The target is a 3'-5' exonuclease from Rhodospirillales, or possibly one domain of it: MKRSGAGIPETPIPRPDEVGAVSAIAIDFETASTSRASACAVGLAWVANDRVVHTAHRLIRPPELRFDPFAISIHGIRPEMVVDKPEFPEIWREIAPHLGGALLLAHNAAFDMSVLRAILEVYGLPRPTVRSLCTVKVARHVWPALPHHRLPDVAGHLGIRLHHHNAASDAGACAEIALSAARARALPGVTALPEHLGIVPGWL

The starting design is an 81-residue minibinder: MEVTYKGDTARMERRLARHGLTLEGSAAMFAKMVENLVEPGQERTASIIDEPNAVSFDATIVDENDNKVFEMEILLPGEAD

Folding the sequences together gives this model.
């Protein structure tokens, strides 16, 4: 899978007026090392009513250009690919305006929220008040008969194409899982999932 | 934490070496990644598994009630035997 994350071109993060009213945003980080603040890529998928309306993929220069070979083997992002990319504050200025009123989605949300908290802290950026919903938990409630609820397992069950360990593909799949869960439960949208399933949303 | 090895460890070493990795180093990095996510009262397991076409890194975290709160699989491709 060495080609997956590194081979996908960057796509711009839209302005909020370019995506319209969205109910949720799926987020996925790739990290350079075991440091929680070492984000080197981010994928995003915007969810309106009943579909993903936009996706984005950006490379990020981490606070330190120290990359573990293990991480490189997973996502294929090397230090020379990010040395000239923006650091997180510039990327965050593009993301943060979308977060008012939106639900953040992530598969294994504890991981992505810990990355986001850590990198905001490193750069001294304020932590916005935003709810998060873990699609592992959603999938366990909606499809309990599956033996596993890892992203490839759920995506495979639902027929969602996945290039795993590519941040844009993973964020898109996460959004599609939430949409599929809402449809399976005849809900008006993904924001109804926490109350319907009895899942307490996380906070950033 | 301890990472459990499942299967042919010599083949794991060869496959990981093609990625520039060692089994011991990979296990240490994976263990640290999982430990960074564990909260008080939670239990975790982590395994490296010799699959027919890959080396698999699996982790699970459960809460006090044995509910899975985290499930992860990382596959590093290897040649089939």
């Amino acid at each position: 899978m060495k080609r997956s994350g590194a081979g996908i071109p960057e796509t711009p993060i839209p302005r909020p007026d370019e995506v319209g009213a969205v109910s949720a945003i799926a987020i996925d980080f790739e990290t350079a090392s075991t440091s929680r603040a070492s984000a080197c890529a981010v994928g995003l998928a915007w969810v309106a009513n009943d579909r993903v309306v936009h996706t984005a993929h950006r490379l990020i220069r981490p606070p330190e250009l120290r990359f573990d070979p293990f991480a490189i083997s997973i996502h294929g992002i090397r230090p020379e690919m990010v040395v000239d990319k923006p650091e997180f504050p510039e990327i965050w200025r593009e993301i943060a305006p979308h977060l008012g009123g939106a639900l953040l989605l992530a598969h294994n949300a504890a991981f992505d929220m810990s990355v986001l908290r850590a990198i905001l802290e490193v750069y001294g950026l304020p932590r916005p008040t935003v709810r998060s919903l873990c699609t592992v938990k959603v999938a366990r409630h909606v499809w309990p008969a599956l033996p596993h609820h890892r992203l490839p397992d759920v995506a495979g069950h639902l027929g969602i194409r996945l290039h795993h360990h590519n941040a844009a593909s993973d964020a898109g799949a996460c959004a599609e899982i939430a949409l599929s869960a809402a449809r399976a439960r005849a809900l008006p949208g993904v924001t109804a999932l926490p109350e319907h399933l009895g899942i307490v949303p996380g906070w950033l | 934490m301890e990472v459990t090895y499942k299967g042919d460890t010599a083949r794991m070493e060869r496959r990981l070496a093609r990625h520039g990795l060692t089994l011991e180093g990979s296990a240490a990095m994976f263990a640290k990644m999982v430990e960074n996510l564990v909260e008080p009262g939670q239990e975790r397991t982590a395994s490296i598994i010799d699959e027919p076409n890959a080396v698999s890194f699996d982790a699970t975290i459960v809460d006090e009630n044995d509910n899975k709160v985290f499930e992860m699989e990382i596959l590093l491709p290897g040649e089939a035997d």

The site includes a helical stretch of the target bearing Pro69, Phe70, Ser73 and Ile74, along with helix residues Ala110, Phe111 and Arg140 and loop residues Thr34, Arg36, Asn108 and His148 to Arg150. The binder meets it mainly through helix 2 and strand 4. All structures and outcomes here are computed predictions, untested by experiment. Each mutant is made from, and compared with, the best design so far, called the template.

Following p.Ser26Ala, how does the binder compare with the template?

Result: It is predicted to bind comparably. In helix 2, Ser26 rests against target Phe70, which alanine only grazes. That contact seems to matter little.

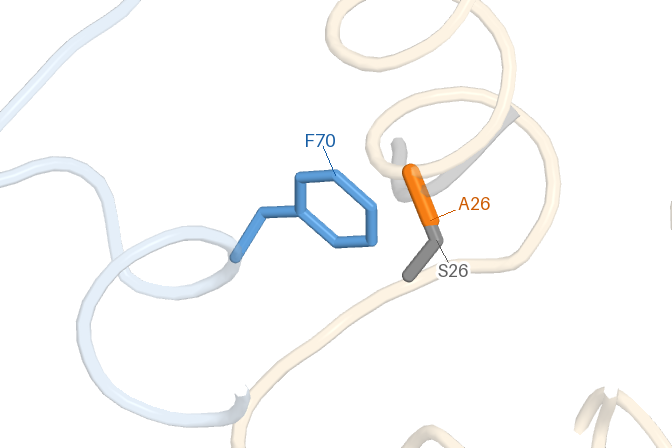
Close-up of p.Ser26Ala with target Phe70, showing the old side chain in gray, the new one in orange and the target in blue. The close-ups each come from a single predicted structure, whose polar contacts are dashed; the text counts only contacts that most of the models share.

Would the p.Lys32Glu mutant be preferred over the template?

Result: No, neither is predicted to bind better. Both side chains lie against target Thr34 from helix 2, suggesting that this contact is indifferent to the sign of the charge.

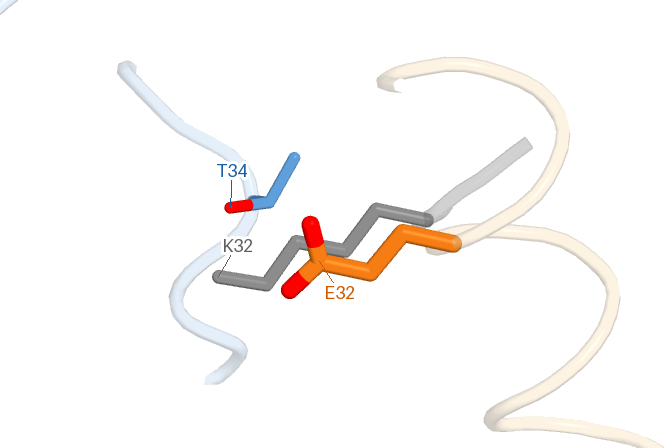
The p.Lys32Glu mutation with target Thr34.

A colleague asks whether or not p.Glu71Lys weakens binding. Does it?

Result: Yes, predicted binding is far worse. Glu71, in strand 4, hydrogen-bonds through its backbone to target Asn108 and also bonds to the backbone of target His149. With lysine, the binder cannot be placed reliably. A positive charge probably suits this area poorly, given target Arg140 and Arg150 nearby.

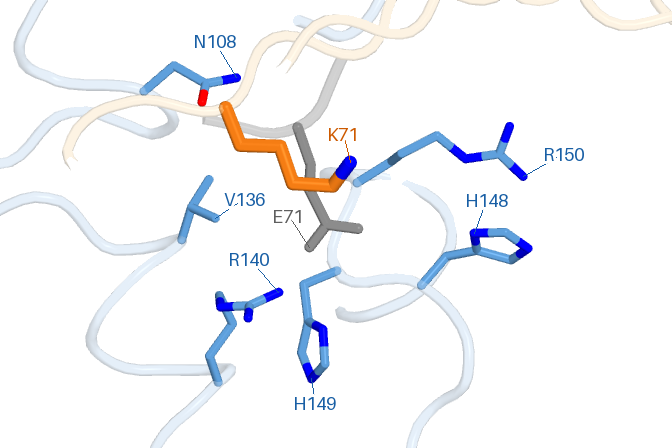
The p.Glu71Lys mutation with target Asn108, Arg140, His148, His149 and Arg150.

Would p.Pro77Phe make a stronger or a weaker candidate?

Result: Neither; the two are modelled as equivalent. At this strand 4 position, neither proline nor the larger phenylalanine keeps a consistent contact with the target.

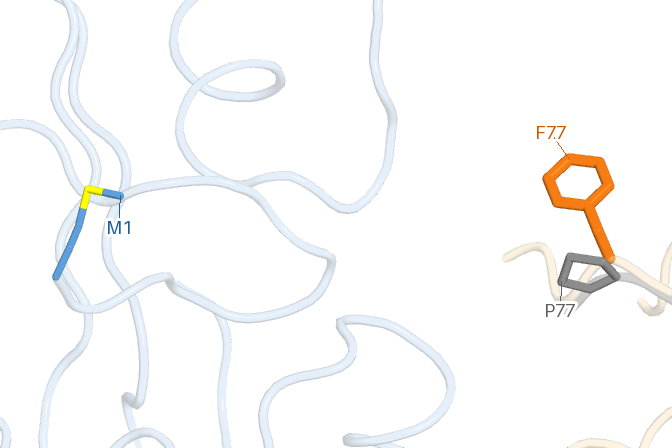
The p.Pro77Phe mutation with target Met1.

Is the p.Phe57Val mutant a stronger or weaker binder than the template?

Result: It is predicted to be about on par. Valine preserves the contact from strand 3 to target Phe70. Meanwhile, binder Leu76 trades target Ser73 and Ile74 for Phe70, and binder Pro77 reaches Ser73, a rearrangement that may offset the lost ring.

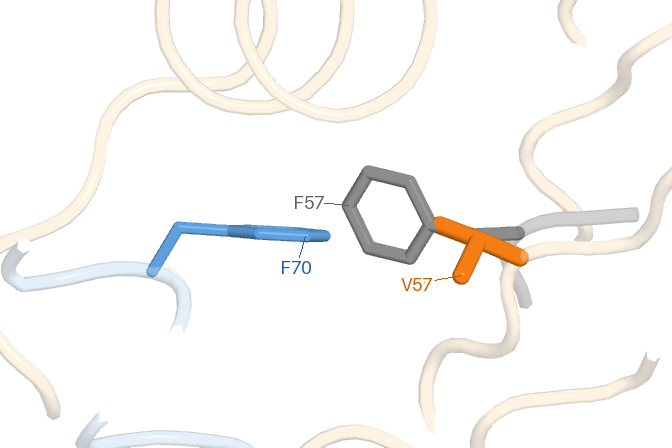
The p.Phe57Val mutation with target Phe70.

After p.Asn36Glu, how does binding compare with the template's?

Result: Computed binding is similar. Asn36, in helix 2, hydrogen-bonds to the backbone of target Thr34 and, through its own backbone, to target Arg36. Glutamate instead forms a salt bridge with Arg36, while binder Glu73 gains a backbone hydrogen bond to target His164. The exchange appears roughly even.

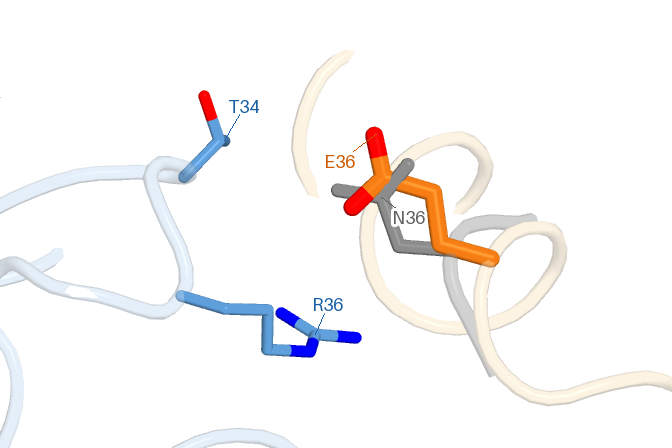
The p.Asn36Glu mutation with target Thr34 and Arg36.

Would p.Leu76Ser be preferred for engaging the target?

Result: No, the template is predicted to bind better. Leu76, in strand 4, lies against target Ser73 and Ile74, whereas the serine mutant has no dependable bound arrangement. A small polar group probably cannot replace that nonpolar surface.

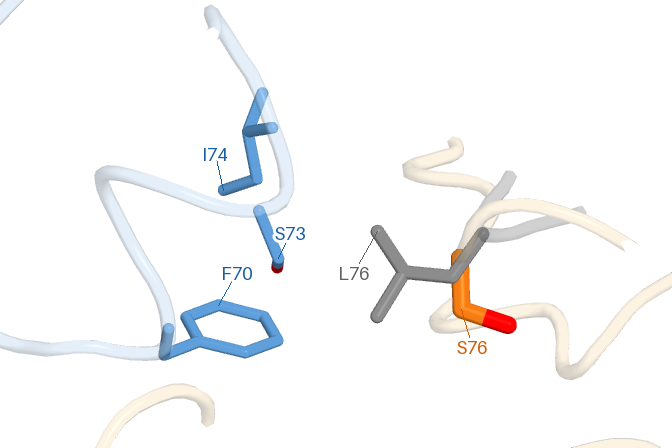
The p.Leu76Ser mutation with target Phe70, Ser73 and Ile74.

Is it true or false that the p.Phe30Lys mutant binds more poorly than the template?

Result: True, according to the prediction. Phe30, in helix 2, meets the ring of target Phe70. With lysine the binder's placement becomes uncertain, plausibly because a charged side chain replaces an aromatic partner poorly.

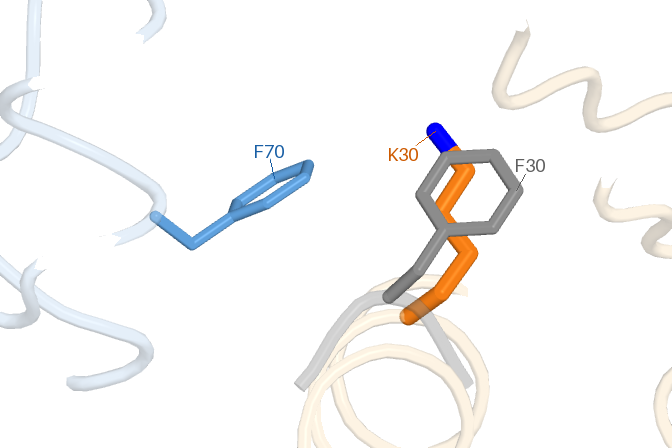
The p.Phe30Lys mutation with target Phe70.

Would the p.Lys68Val mutant be a stronger or a weaker candidate?

Result: Stronger, as modelled, and it becomes the template. Loop residue Lys68 touches target Arg140 and makes a backbone hydrogen bond to it. Valine keeps the packing without the bond. Removing a positive charge beside arginine may more than repay that loss.

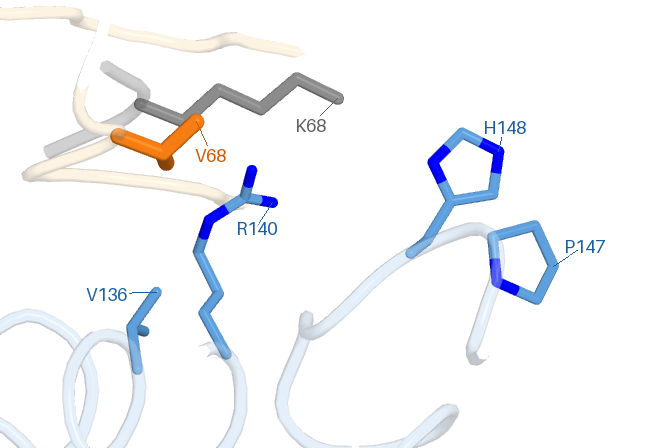
The p.Lys68Val mutation with target Val136, Arg140, Pro147 and His148.

Does p.Leu37Ala give a stronger or weaker binder than the template?

Result: Predicted binding is far stronger, so Ala37 joins Val68 in the template. Like leucine, alanine contacts target Phe111 from helix 2. Binder Met29 now reaches target Thr34, and binder Asn36 gains packing against target Arg36 and a backbone hydrogen bond to target Ser114. Binder His19, Ile74 and Leu76 lose contact with target Ser73, His165 and Ile74, respectively. The smaller side chain may let helix 2 settle closer, outweighing those losses.

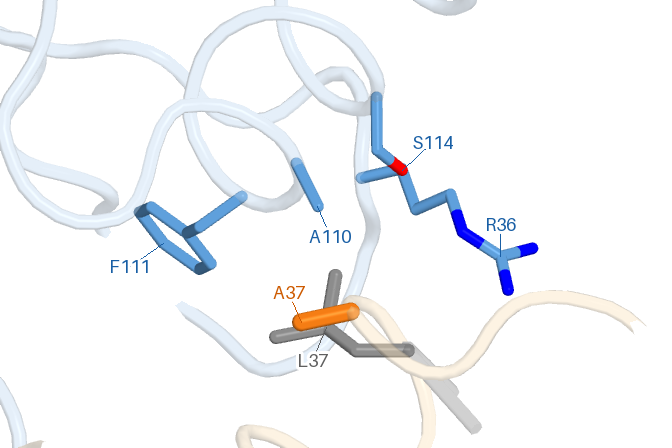
The p.Leu37Ala mutation with target Arg36, Ala110, Phe111 and Ser114.

Following p.Phe30Gln, how does the binder fare against the template?

Result: It is predicted to bind far worse. The contact with target Phe70 disappears, and glutamine finds no lasting substitute. Since both lysine and neutral glutamine do poorly here, loss of the hydrophobic ring is the likely common cause.

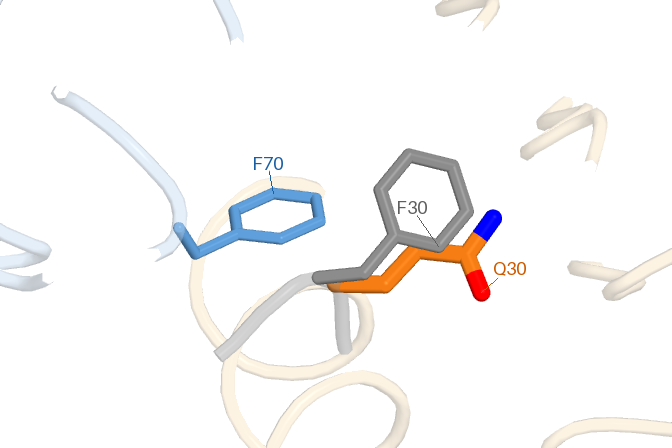
The p.Phe30Gln mutation with target Phe70.

Would the p.Val68Glu mutant be favored over the template?

Result: No, the template is expected to bind far better. Glutamate retains valine's contact with target Arg140 and even adds a salt bridge, but binder Glu73 now lies near the like-charged target Asp153. That repulsion, or the cost of stripping water from the new charge, may be responsible. Valine outperforms both charged residues tried here.

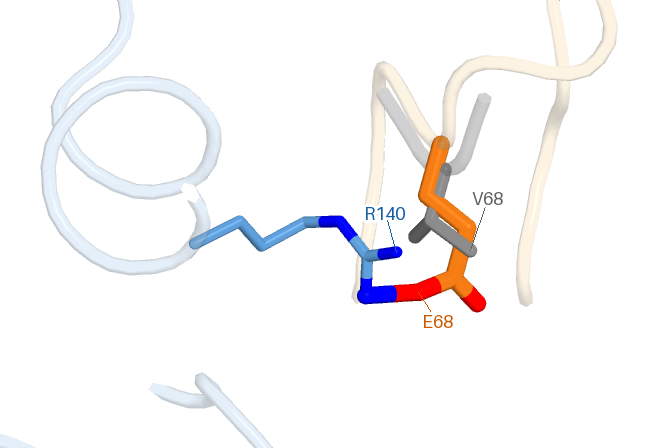
The p.Val68Glu mutation with target Arg140.

A colleague asks whether or not p.Leu76Phe weakens binding. What is your view?

Result: It strengthens predicted binding, and Phe76 enters the template. Phenylalanine touches target Phe70 and Ser73, as leucine does by this stage, and binder Leu21 gains a contact with Ser73. The larger nonpolar surface may cover this patch more fully, consistent with serine's poor showing.

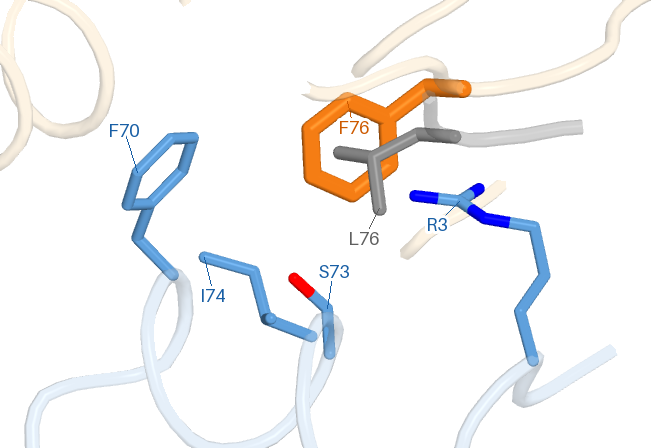
The p.Leu76Phe mutation with target Arg3, Phe70, Ser73 and Ile74.

Would p.Phe57Ile make a stronger or a weaker candidate?

Result: Weaker, by prediction. Isoleucine still meets target Phe70, but binder Leu21 loses target Ser73 and binder Met29 loses target Ser33, suggesting disturbed packing nearby. Valine is tolerated in an earlier template, so the difference could reflect either side-chain shape or the changed surroundings.

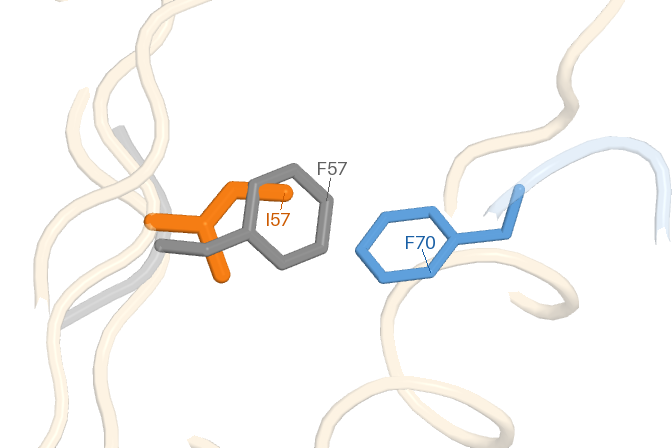
The p.Phe57Ile mutation with target Phe70.

Is the p.Leu75Gln mutant a stronger or weaker binder than the template?

Result: Neither; computed binding is about level. Leu75, in strand 4, makes a backbone hydrogen bond to target Arg3, while glutamine holds no persistent contact. That bond apparently contributes little.

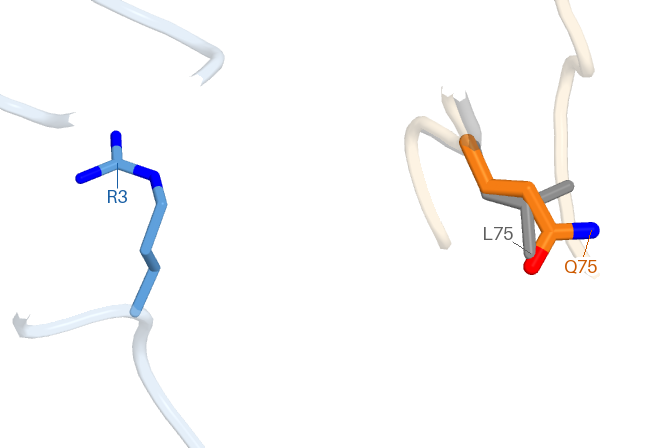
The p.Leu75Gln mutation with target Arg3.

With p.Ile74Val, how does the binder compare with the template?

Result: It is expected to bind comparably, and the template stays. Binder Ile74, in strand 4, touches target Phe70 and Ile74. The shorter valine keeps only the latter contact, which seems sufficient.

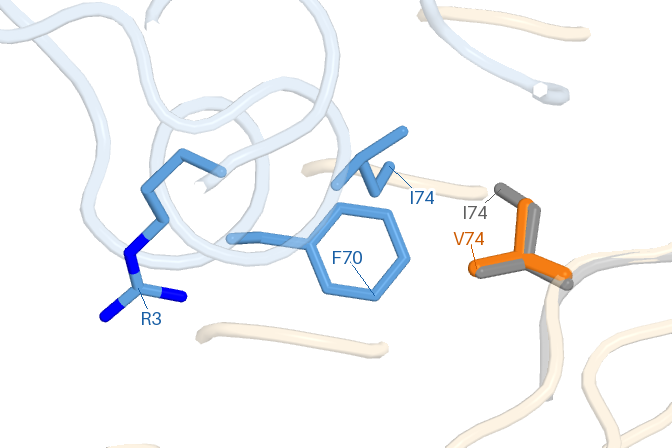
The p.Ile74Val mutation with target Arg3, Phe70 and Ile74.

The best design overall carries p.Leu37Ala, p.Lys68Val and p.Leu76Phe and is predicted to bind far better than the start: MEVTYKGDTARMERRLARHGLTLEGSAAMFAKMVENAVEPGQERTASIIDEPNAVSFDATIVDENDNVVFEMEILFPGEAD

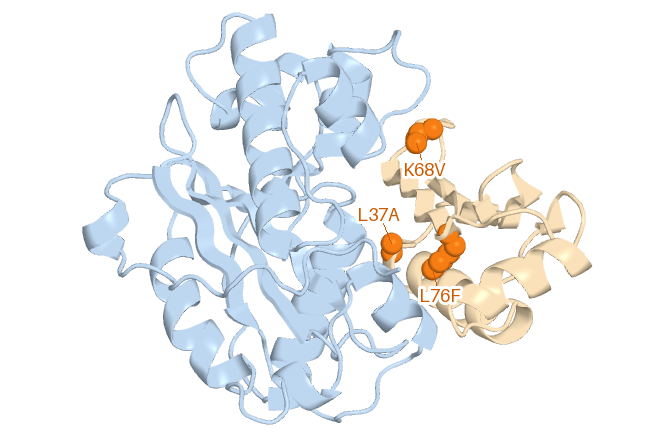
The whole final complex, with the target pale blue, the binder pale orange and side chains that differ from the start as orange spheres.

For this target, the predictions favor a largely nonpolar cluster around its Phe70, supplied by binder residues including Leu21, Met29, Phe30, Met33, Phe57, Ile74 and Phe76. Phenylalanine does best among the residues tried at binder positions 30 and 76, where polar replacements are best avoided. It is also the safer choice at 57.

Elsewhere, they favor a small side chain at binder position 37, against target Ala110 and Phe111, and an uncharged one such as valine at 68, beside target Arg140. Glutamate at 68 is disfavored despite its salt bridge. At binder position 71, however, glutamate is worth keeping and lysine worth avoiding: in the final model, Glu71 pairs with target Arg140 and hydrogen-bonds to target Asn108, His148 and His149. Binder positions 26, 32, 36, 74, 75 and 77 look more permissive, although each has been probed with only one substitution.